User: I'm starting from a nanobody against the colicin D immunity protein domain from Thermaceae. It covers a mostly helical face of the target, with greasy patches set among charged and polar residues.
Target sequence: MFHPTRLTPYLELLEEFIADRLPADVFQAHLRTLWASDTTRYPLEVRRRLEHLVAYPDPAEGSSAVELKLEADRVRLELQDLFPG
Starting binder sequence: EVQLQASGGGFVQPGGSLRLSCAASGAIFKILFMGWFRQAPGKEREFVSAIIDGGELIHYYADSVKGRFTISRDNSKNTVYLQMNSLRAEDTATYYCAWQIQDSSGNLYSYWGQGTQVTVSS

Predicted structure:
């Protein structure tokens, strides 16, 4: 059964990245590790948003960490709107 | 419940070296992230280095410390180290270790140590 507190590690990680406390490559590696370890059955609207970030292209040469940060902030806000605290 | 103890800080001259340790105690099932952050007075906390276990252990470093700092884990796997060489005044900060672990039920937790002071000054 899904409980919104299962999102806490993701929301914390998103906040660290949005606040510039983590480099983009560390954020992505950490996010992907969390997702791979997570066995929770999320509602579709939650799963789609997290999978979008997990699958986001690496900010390699030529890609934009700014775009990833904007998407991370958007996902954070959308998840918070779905489960207001 | 996991507790983290950071140690190894001190005073050192520019060009010197220090080795920080972060030891974890308590029941640990799976470690996903082991990292070091630092914060100087009046500044925001910043990432220094981490080991992330995504199936293979991968070591990460902030650009400002690459080539000078080395993160490592001992054989017990419950202690992480930060070897800091060629220290500079701008490395002066409180260094915090942070771990993210998964328990046997699949729950994820973040833990932070109390910090250890590193001061680089002539």
């Amino acid at each position: 059964m899904f409980h919104p507190t299962r999102l806490t590690p993701y929301l914390e990680l998103l906040e660290e990245f949005i606040a510039d406390r983590l480099p983009a490559d560390v954020f992505q590696a950490h996010l992907r590790t969390l997702w791979a370890s997570d066995t929770t059955r999320y509602p579709l609207e939650v799963r789609r948003r997290l999978e979008h970030l997990v699958a986001y292209p690496d900010p390699a040469e030529g890609s934009s960490a700014v775009e990833l940060k904007l998407e991370a902030d958007r996902v954070r806000l959308e998840l918070q709107d779905l489960f207001p605290g | 419940e996991v507790q983290l103890q950071a140690s190894g800080g001190g005073f050192v001259q520019p060009g010197g070296s220090l080795r920080l340790s972060c030891a974890a105690s308590g029941a640990i099932f799976k470690i996903l992230f082991m990292g070091w952050f630092r914060q100087a007075p009046g500044k925001e906390r910043e990432f220094v280095s981490a080991i992330i276990d995504g199936g293979e252990l991968i070591h990460y470093y902030a650009d400002s410390v690459k080539g000078r700092f080395t993160i490592s884990r001992d054989n017990s796997k419950n202690t992480v180290y930060l070897q800091m060489n060629s220290l500079r005044a701008e490395d002066t900060a409180t260094y915090y270790c942070a771990w993210q672990i998964q328990d046997s039920s699949g729950n994820l937790y973040s833990y932070w140590g109390q910090g250890t002071q590193v001061t680089v000054s002539s």
What holds the binder there?

Expert: Numbering runs straight along each chain. In CDR1, the binder's L32 packs on the target's T33 and S37, and F33 on H30. In CDR2, I52 sits on V26, A29 and H30. In CDR3, Q100 hydrogen-bonds to H30, Q102 to the backbone of S37, and N107 to R6, while L108 packs on P9 and L34. The framework adds F37, F47 and Y60 around L22, P23, D25, V26 and A29, plus a salt bridge from R45 to E16. All of this, structures and outcomes alike, is computed, not measured, so real binding remains unknown.

User: The first candidate is K30E/F33S/S110K. K30 grazes the target's S37, F33 packs on H30, and S110 grazes E12. Would you expect these mutations to destabilise the complex?

Expert: Yes, the complex is predicted to be strongly destabilised, and the starting design stays the baseline. The model settles on no reliable placement, so there are no new contacts to read. Losing the aromatic F33 beside H30 is a plausible cause, though the three mutations aren't separated. Putting K110 near the acidic E12 doesn't rescue the set.

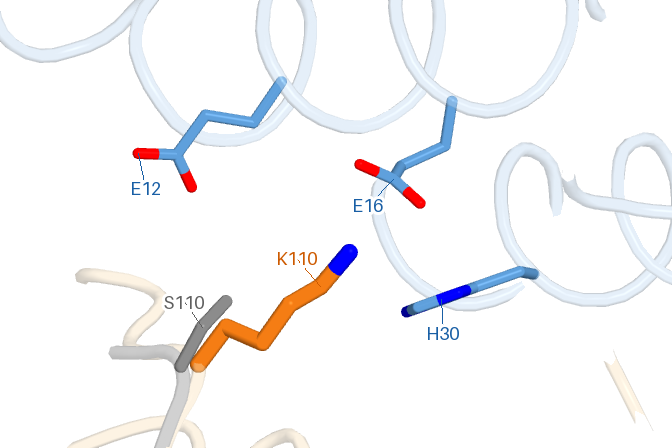
S110K near the target's E12, E16 and H30, with the variant laid onto the earlier pose: old side chain gray, new one orange, target residues blue. Only one of the repeated predictions is pictured each time, with dashes for its possible hydrogen bonds; the discussion ignores those that don't recur across predictions.

User: Next is Q100S/L108W. Q100 hydrogen-bonds to and packs on the target's H30; L108 packs on P9 and L34. Is predicted binding lower or higher?

Expert: Higher, by a plain margin, so this becomes the baseline. S100 now only grazes H30 and L34, while W108 packs on P9, L34 and S37. L32 gains L34, but Q102 loses its hydrogen bond to the backbone of S37. The broader aromatic surface of W108 may outweigh those losses; the pair doesn't show which mutation matters more.

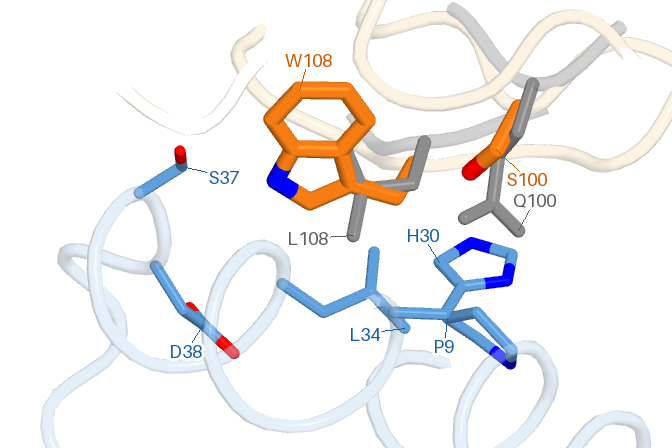
L108W and Q100S, with the target's P9, H30, L34, S37 and D38.

User: Now I52H/N107D. In the baseline, I52 packs on the target's A29 and H30, and N107 hydrogen-bonds to R6. Would this candidate bind any differently?

Expert: Yes, far more weakly by prediction, and the baseline stays. No dependable pose emerges. Charge alone should let D107 suit the basic R6, so the polar H52 in a greasy spot is a suspect, but the pair can't settle it.

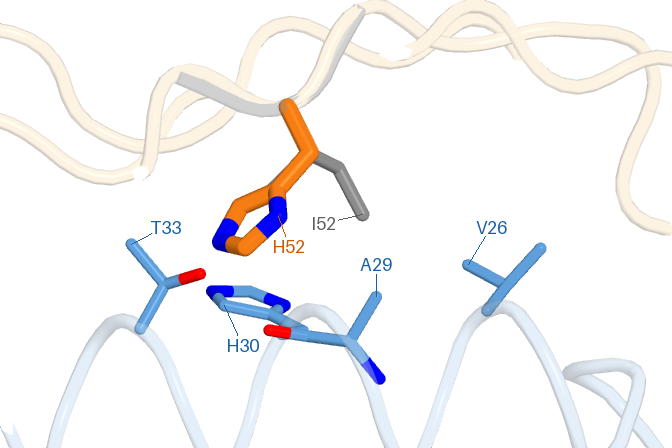
I52H beside the target's V26, A29, H30 and T33, with the variant laid onto the earlier pose.

User: Keep N107D but use I52N instead. The same contacts are at stake: A29 and H30 for I52, R6 for N107. Is predicted binding enhanced?

Expert: No, it is diminished, plainly though not drastically, and the baseline stays. N52 merely brushes the target's H30 and T33, and D107 holds no steady contact. F33 gains V26, but L32 loses L34, R45 loses its packing on R21, and W108 loses S37. A small polar side chain probably covers this greasy patch less well than isoleucine.

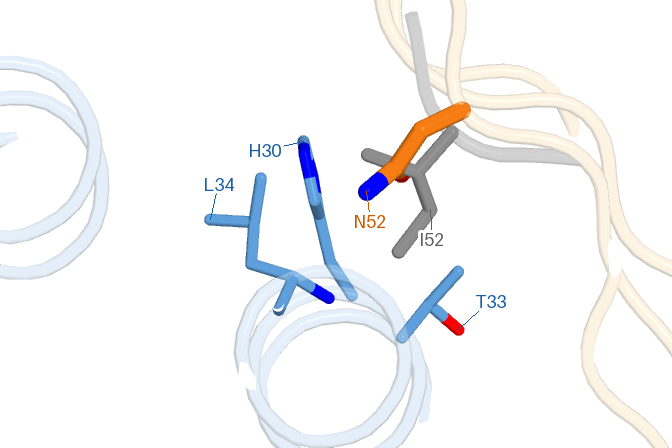
I52N near the target's H30, T33 and L34, with the old binder laid onto the new pose.

User: What about L32H/N107D? L32 packs on the target's T33 and L34, and N107 bonds to R6. How does this alter recognition?

Expert: Recognition is predicted to worsen greatly, so the baseline stays. The model finds no trustworthy pose. Histidine is more polar than leucine and may suit the contact with L34 poorly, but N107D is present too and could share the blame.

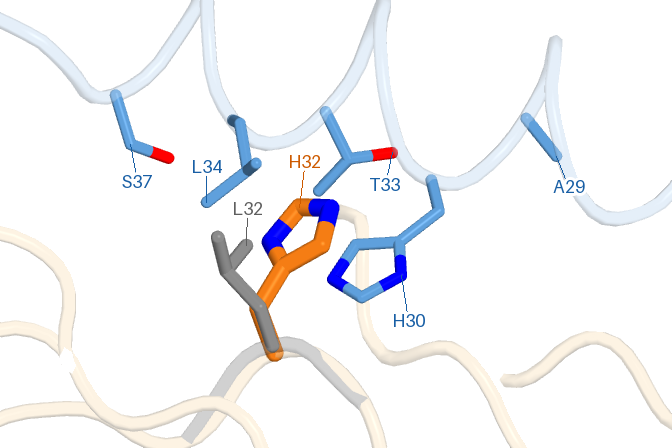
L32H among the target's A29, H30, T33, L34 and S37, with the variant laid onto the earlier pose.

User: Then F33Q/I52Y. F33 packs on the target's H30, and I52 on A29 and H30. Would you expect destabilisation?

Expert: Yes, a large one is predicted, and the baseline stays. Again, the placement is unreliable. F33Q removes an aromatic ring from beside H30, while I52Y puts a bulkier one where isoleucine fits. Either change could be responsible.

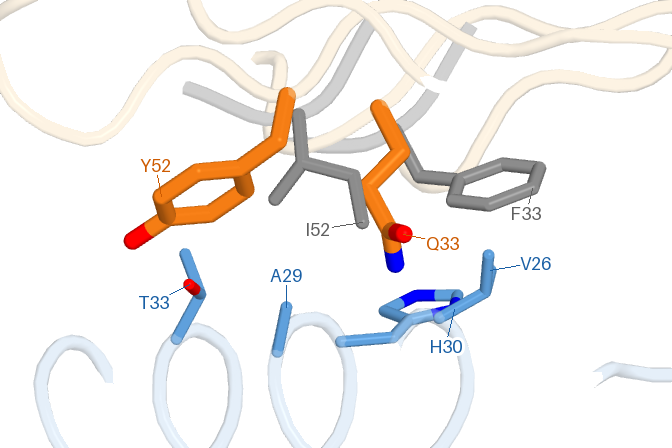
I52Y and F33Q, with the target's V26, A29, H30 and T33 and the variant laid onto the earlier pose.

User: I52D/N107S returns to two of those positions. I52 touches the target's A29 and H30; N107 bonds to and packs on R6. Is predicted binding lower or higher?

Expert: Much lower, and the baseline stays. No pose can be trusted here. An acidic side chain is a poor match for the greasy surface at A29, which may explain much of the drop, although the shorter S107 may also reach R6 less well.

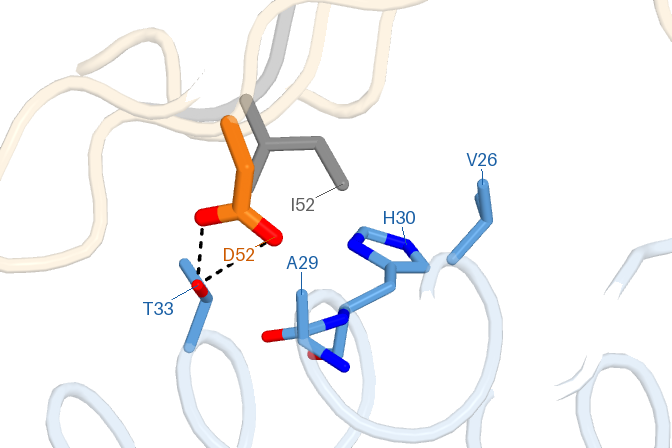
I52D near the target's V26, A29, H30 and T33.

User: A gentler change, then: I52V/S105T. I52 still packs on the target's A29 and H30, and S105 grazes R6. Does the candidate bind any differently?

Expert: Yes, more weakly by prediction, a plain loss but not a collapse. The baseline stays. V52 packs on A29 and T33 but no longer on H30, and T105 has no steady contact. Valine is greasy but smaller than isoleucine, so it may fill the site less completely.

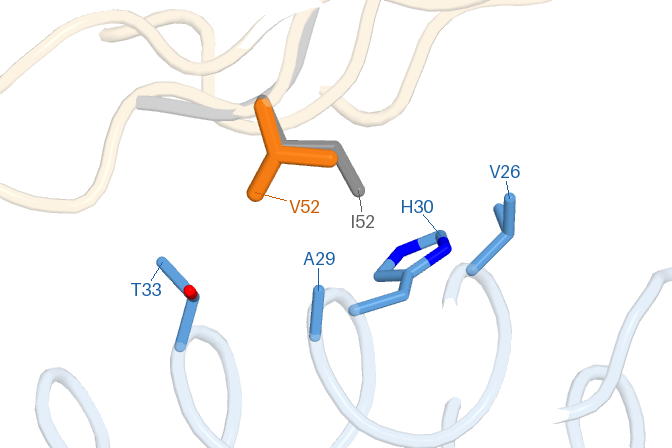
I52V with the target's V26, A29, H30 and T33.

User: L32F/W108F reshapes two greasy positions. L32 packs on the target's T33 and L34; W108 on P9, L34 and S37. Is predicted binding enhanced?

Expert: Yes, plainly enhanced, and this becomes the baseline. F32 packs on T33 and S37, while F108 keeps all of W108's contacts and adds D38. Q102 also regains its hydrogen bond to the backbone of S37. That recovered bond may contribute, but the two mutations can't be credited separately.

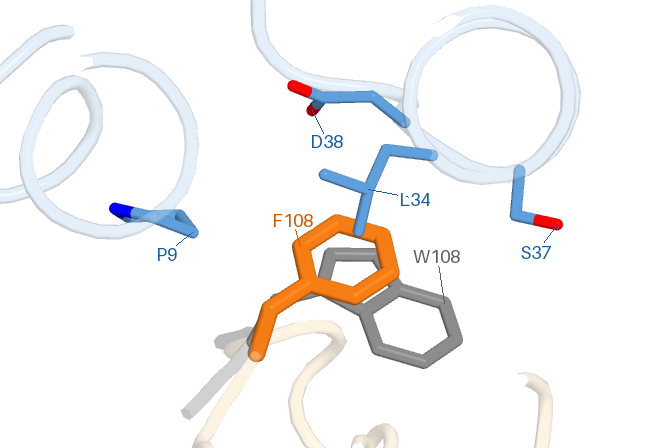
W108F with the target's P9, L34, S37 and D38.

User: Now F32L/F108L/Y109E. F32 packs on the target's T33 and S37, F108 on P9, L34, S37 and D38, and Y109 has no steady contact. How does recognition change?

Expert: Recognition is predicted to improve plainly, making this the new baseline. L32 keeps T33 and S37. L108 keeps P9, L34 and D38 but drops S37, and E109 just touches P9. Elsewhere, I52 gains T33 and S100 now packs on H30. Those fuller contacts may explain the gain, though no single mutation is isolated. Positions 32 and 108 are back to their starting leucines.

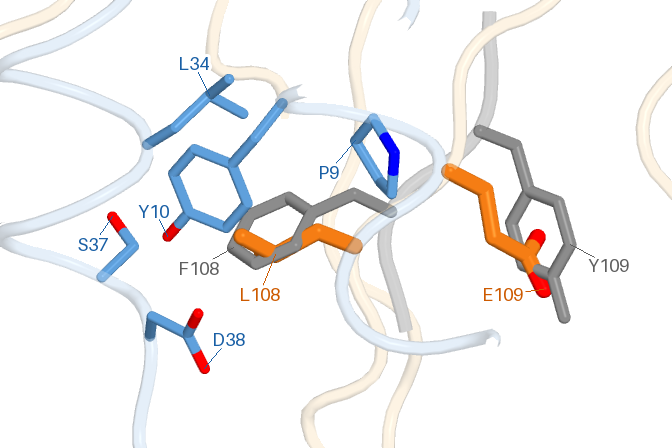
F108L and Y109E, with the target's P9, Y10, L34, S37 and D38.

User: L32Y/L108K changes both leucines. L32 packs on the target's T33 and S37; L108 on P9, L34 and D38. Is the complex destabilised?

Expert: Yes, severely by prediction, and the baseline stays. No convincing pose appears. K108 could attract the acidic D38, but a charged side chain suits P9 and L34 poorly. That is a likely problem, with L32Y an unseparated second one.

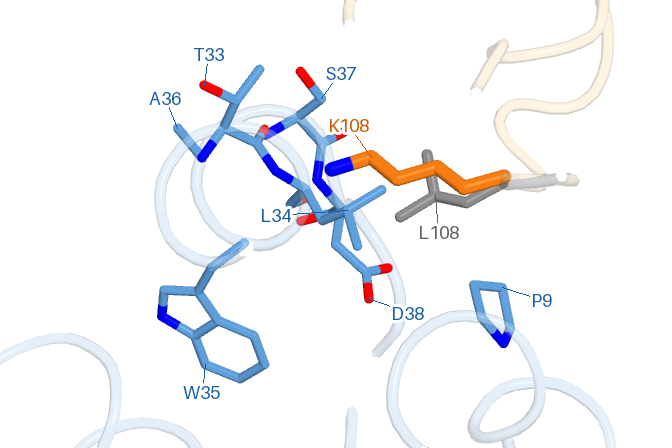
L108K near the target's P9, T33, L34, W35, A36, S37 and D38, with the variant laid onto the earlier pose.

User: Consider D53E/L108Y. D53 grazes the target's T33, and L108 packs on P9, L34 and D38. Is predicted binding lower or higher?

Expert: Far lower, so the baseline stays. With no dependable pose, the contacts can't explain why. D53E preserves the charge but lengthens the side chain; L108Y adds a polar group to a greasy position. Neither can be singled out.

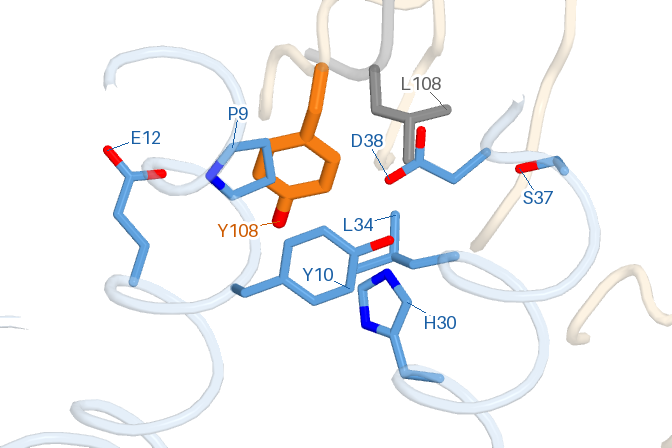
L108Y with the target's P9, Y10, E12, H30, L34, S37 and D38.

User: F33W/I52R/S100D surrounds the target's H30. F33 packs on it, S100 bonds to it, and I52 covers V26, A29, H30 and T33. Does this candidate bind any differently?

Expert: Yes, far more weakly by prediction, and the baseline stays. The pose is again unreliable. R52 brings a positive charge to a largely greasy site, a reasonable suspect among three untested individually.

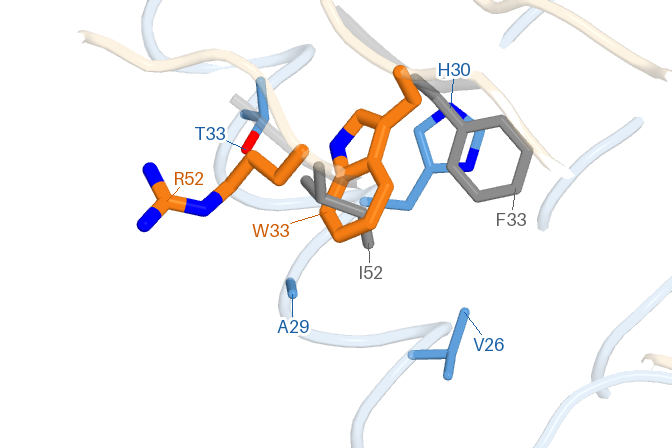
I52R and F33W near the target's V26, A29, H30 and T33, with the variant laid onto the earlier pose.

User: G54Q/G106M adds side chains where there were none. G54 grazes the target's T33, and G106 grazes T39. Is predicted binding enhanced?

Expert: No, it is plainly diminished, and the baseline stays. Q54 packs on L34 and M106 grazes E16, but the binder sits differently on the target. The added bulk may favour that shift; the new contact with L34 doesn't make up for it.

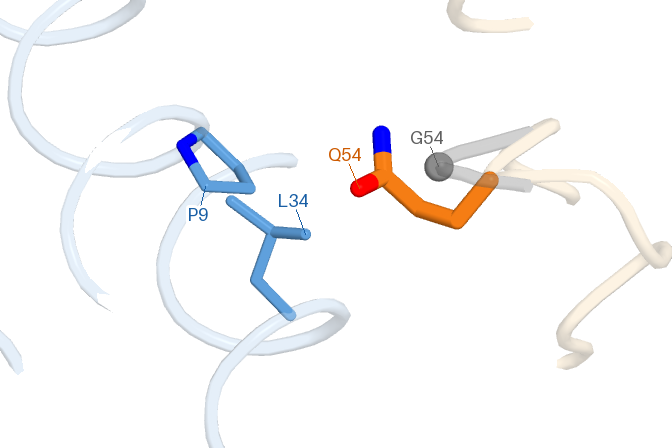
G54Q near the target's P9 and L34, with the old binder laid onto the new pose.

User: L108Y returns with a different partner in S100T/L108Y. S100 bonds to and packs on the target's H30; L108 packs on P9, L34 and D38. How is recognition altered?

Expert: It is predicted to worsen, plainly but not drastically, and the baseline stays. T100 still packs on H30 but loses the hydrogen bond. Y108 keeps P9 and L34 and gains a bond to the backbone of L34, but loses D38, while L32 loses S37. The lost contacts may outweigh the new bond.

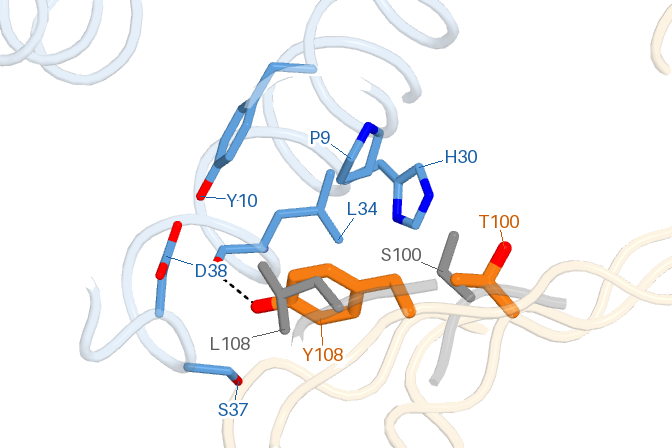
L108Y and S100T, with the target's P9, Y10, H30, L34, S37 and D38.

User: What of E56G/S110T? E56 has no steady contact, and S110 grazes the target's P9 and E12. Would you expect destabilisation?

Expert: Yes, a plain one is predicted, and the baseline stays. G56 still touches nothing steadily, and T110 grazes only E12. I52 loses T33, yet L32 gains L34, F47 gains L22, and the backbone of D53 bonds to T33. These contacts don't explain the drop.

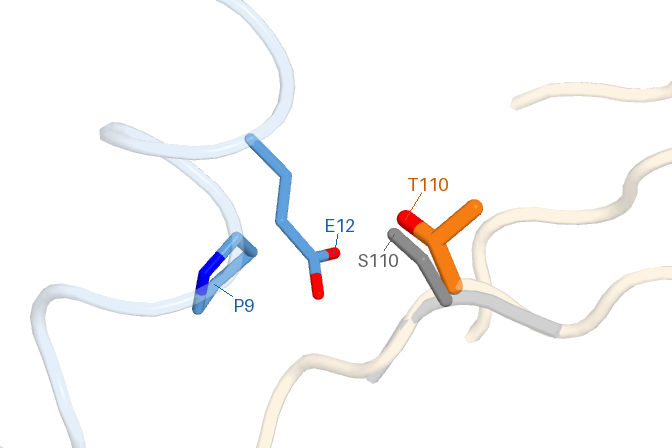
S110T near the target's P9 and E12.

User: And F33W/Q102L/L108M? F33 packs on the target's H30, Q102 bonds to the backbone of S37, and L108 packs on P9, L34 and D38. Is predicted binding lower or higher?

Expert: Much lower, and the baseline stays. W33 packs on A29, H30 and T33 and bonds to T33, but L102 has no steady contact. M108 moves to L13, E16 and L22, with its backbone bonding to E16, in a different overall pose. Leucine can't replace glutamine's side-chain hydrogen bond, which may help explain the shift.

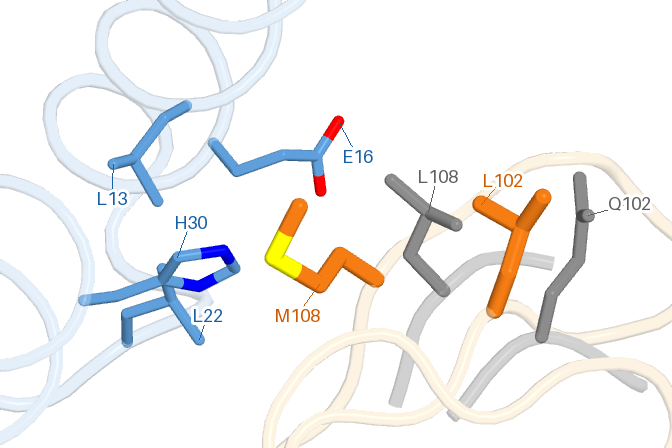
L108M and Q102L, with the target's L13, E16, L22 and H30 and the old binder laid onto the new pose.

User: Which design comes out on top, and what does this target want from a binder?

Expert: The F32L/F108L/Y109E candidate is the best overall, and its predicted binding is far stronger than the start's.
Final binder sequence: EVQLQASGGGFVQPGGSLRLSCAASGAIFKILFMGWFRQAPGKEREFVSAIIDGGELIHYYADSVKGRFTISRDNSKNTVYLQMNSLRAEDTATYYCAWSIQDSSGNLESYWGQGTQVTVSS
Its net changes are just Q100S and Y109E. Together they carry the predicted gain, in unknown shares.

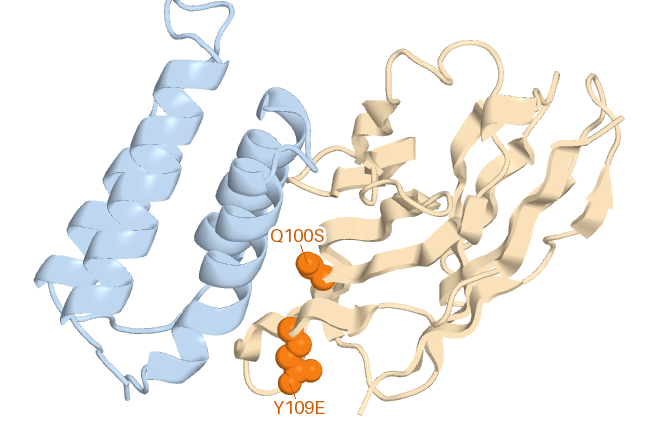
The whole final complex, target pale blue and binder pale orange, with the side chains that differ from the start as orange spheres.

The predictions favour a greasy core with a few well-placed polar contacts. At 52, isoleucine covers the target's V26, A29, H30 and T33. Every replacement tried there, whether smaller, polar, charged or aromatic, accompanies a loss, though always alongside another mutation. At 108, leucine, phenylalanine and tryptophan all appear in improved designs, packing on P9 and L34; lysine, tyrosine and methionine appear only in weaker ones. At 32, leucine and phenylalanine both serve, while histidine and tyrosine come with large losses.

Phenylalanine at 33 is worth keeping beside H30: serine, glutamine and tryptophan all coincide with large losses. Among the polar positions, a small serine at 100 can bond to H30, glutamine at 102 reaches the backbone of S37, and asparagine at 107 bonds to R6. Swapping N107 for aspartate or serine never helps in the combinations tried, even though an acid beside R6 looks sensible on paper. The framework's R45 should stay free to pair with E16.

So avoid putting charge into the greasy patches, and be wary of adding bulk at G54 and G106. Because most mutations come in groups, these are leanings to test one at a time, not settled rules.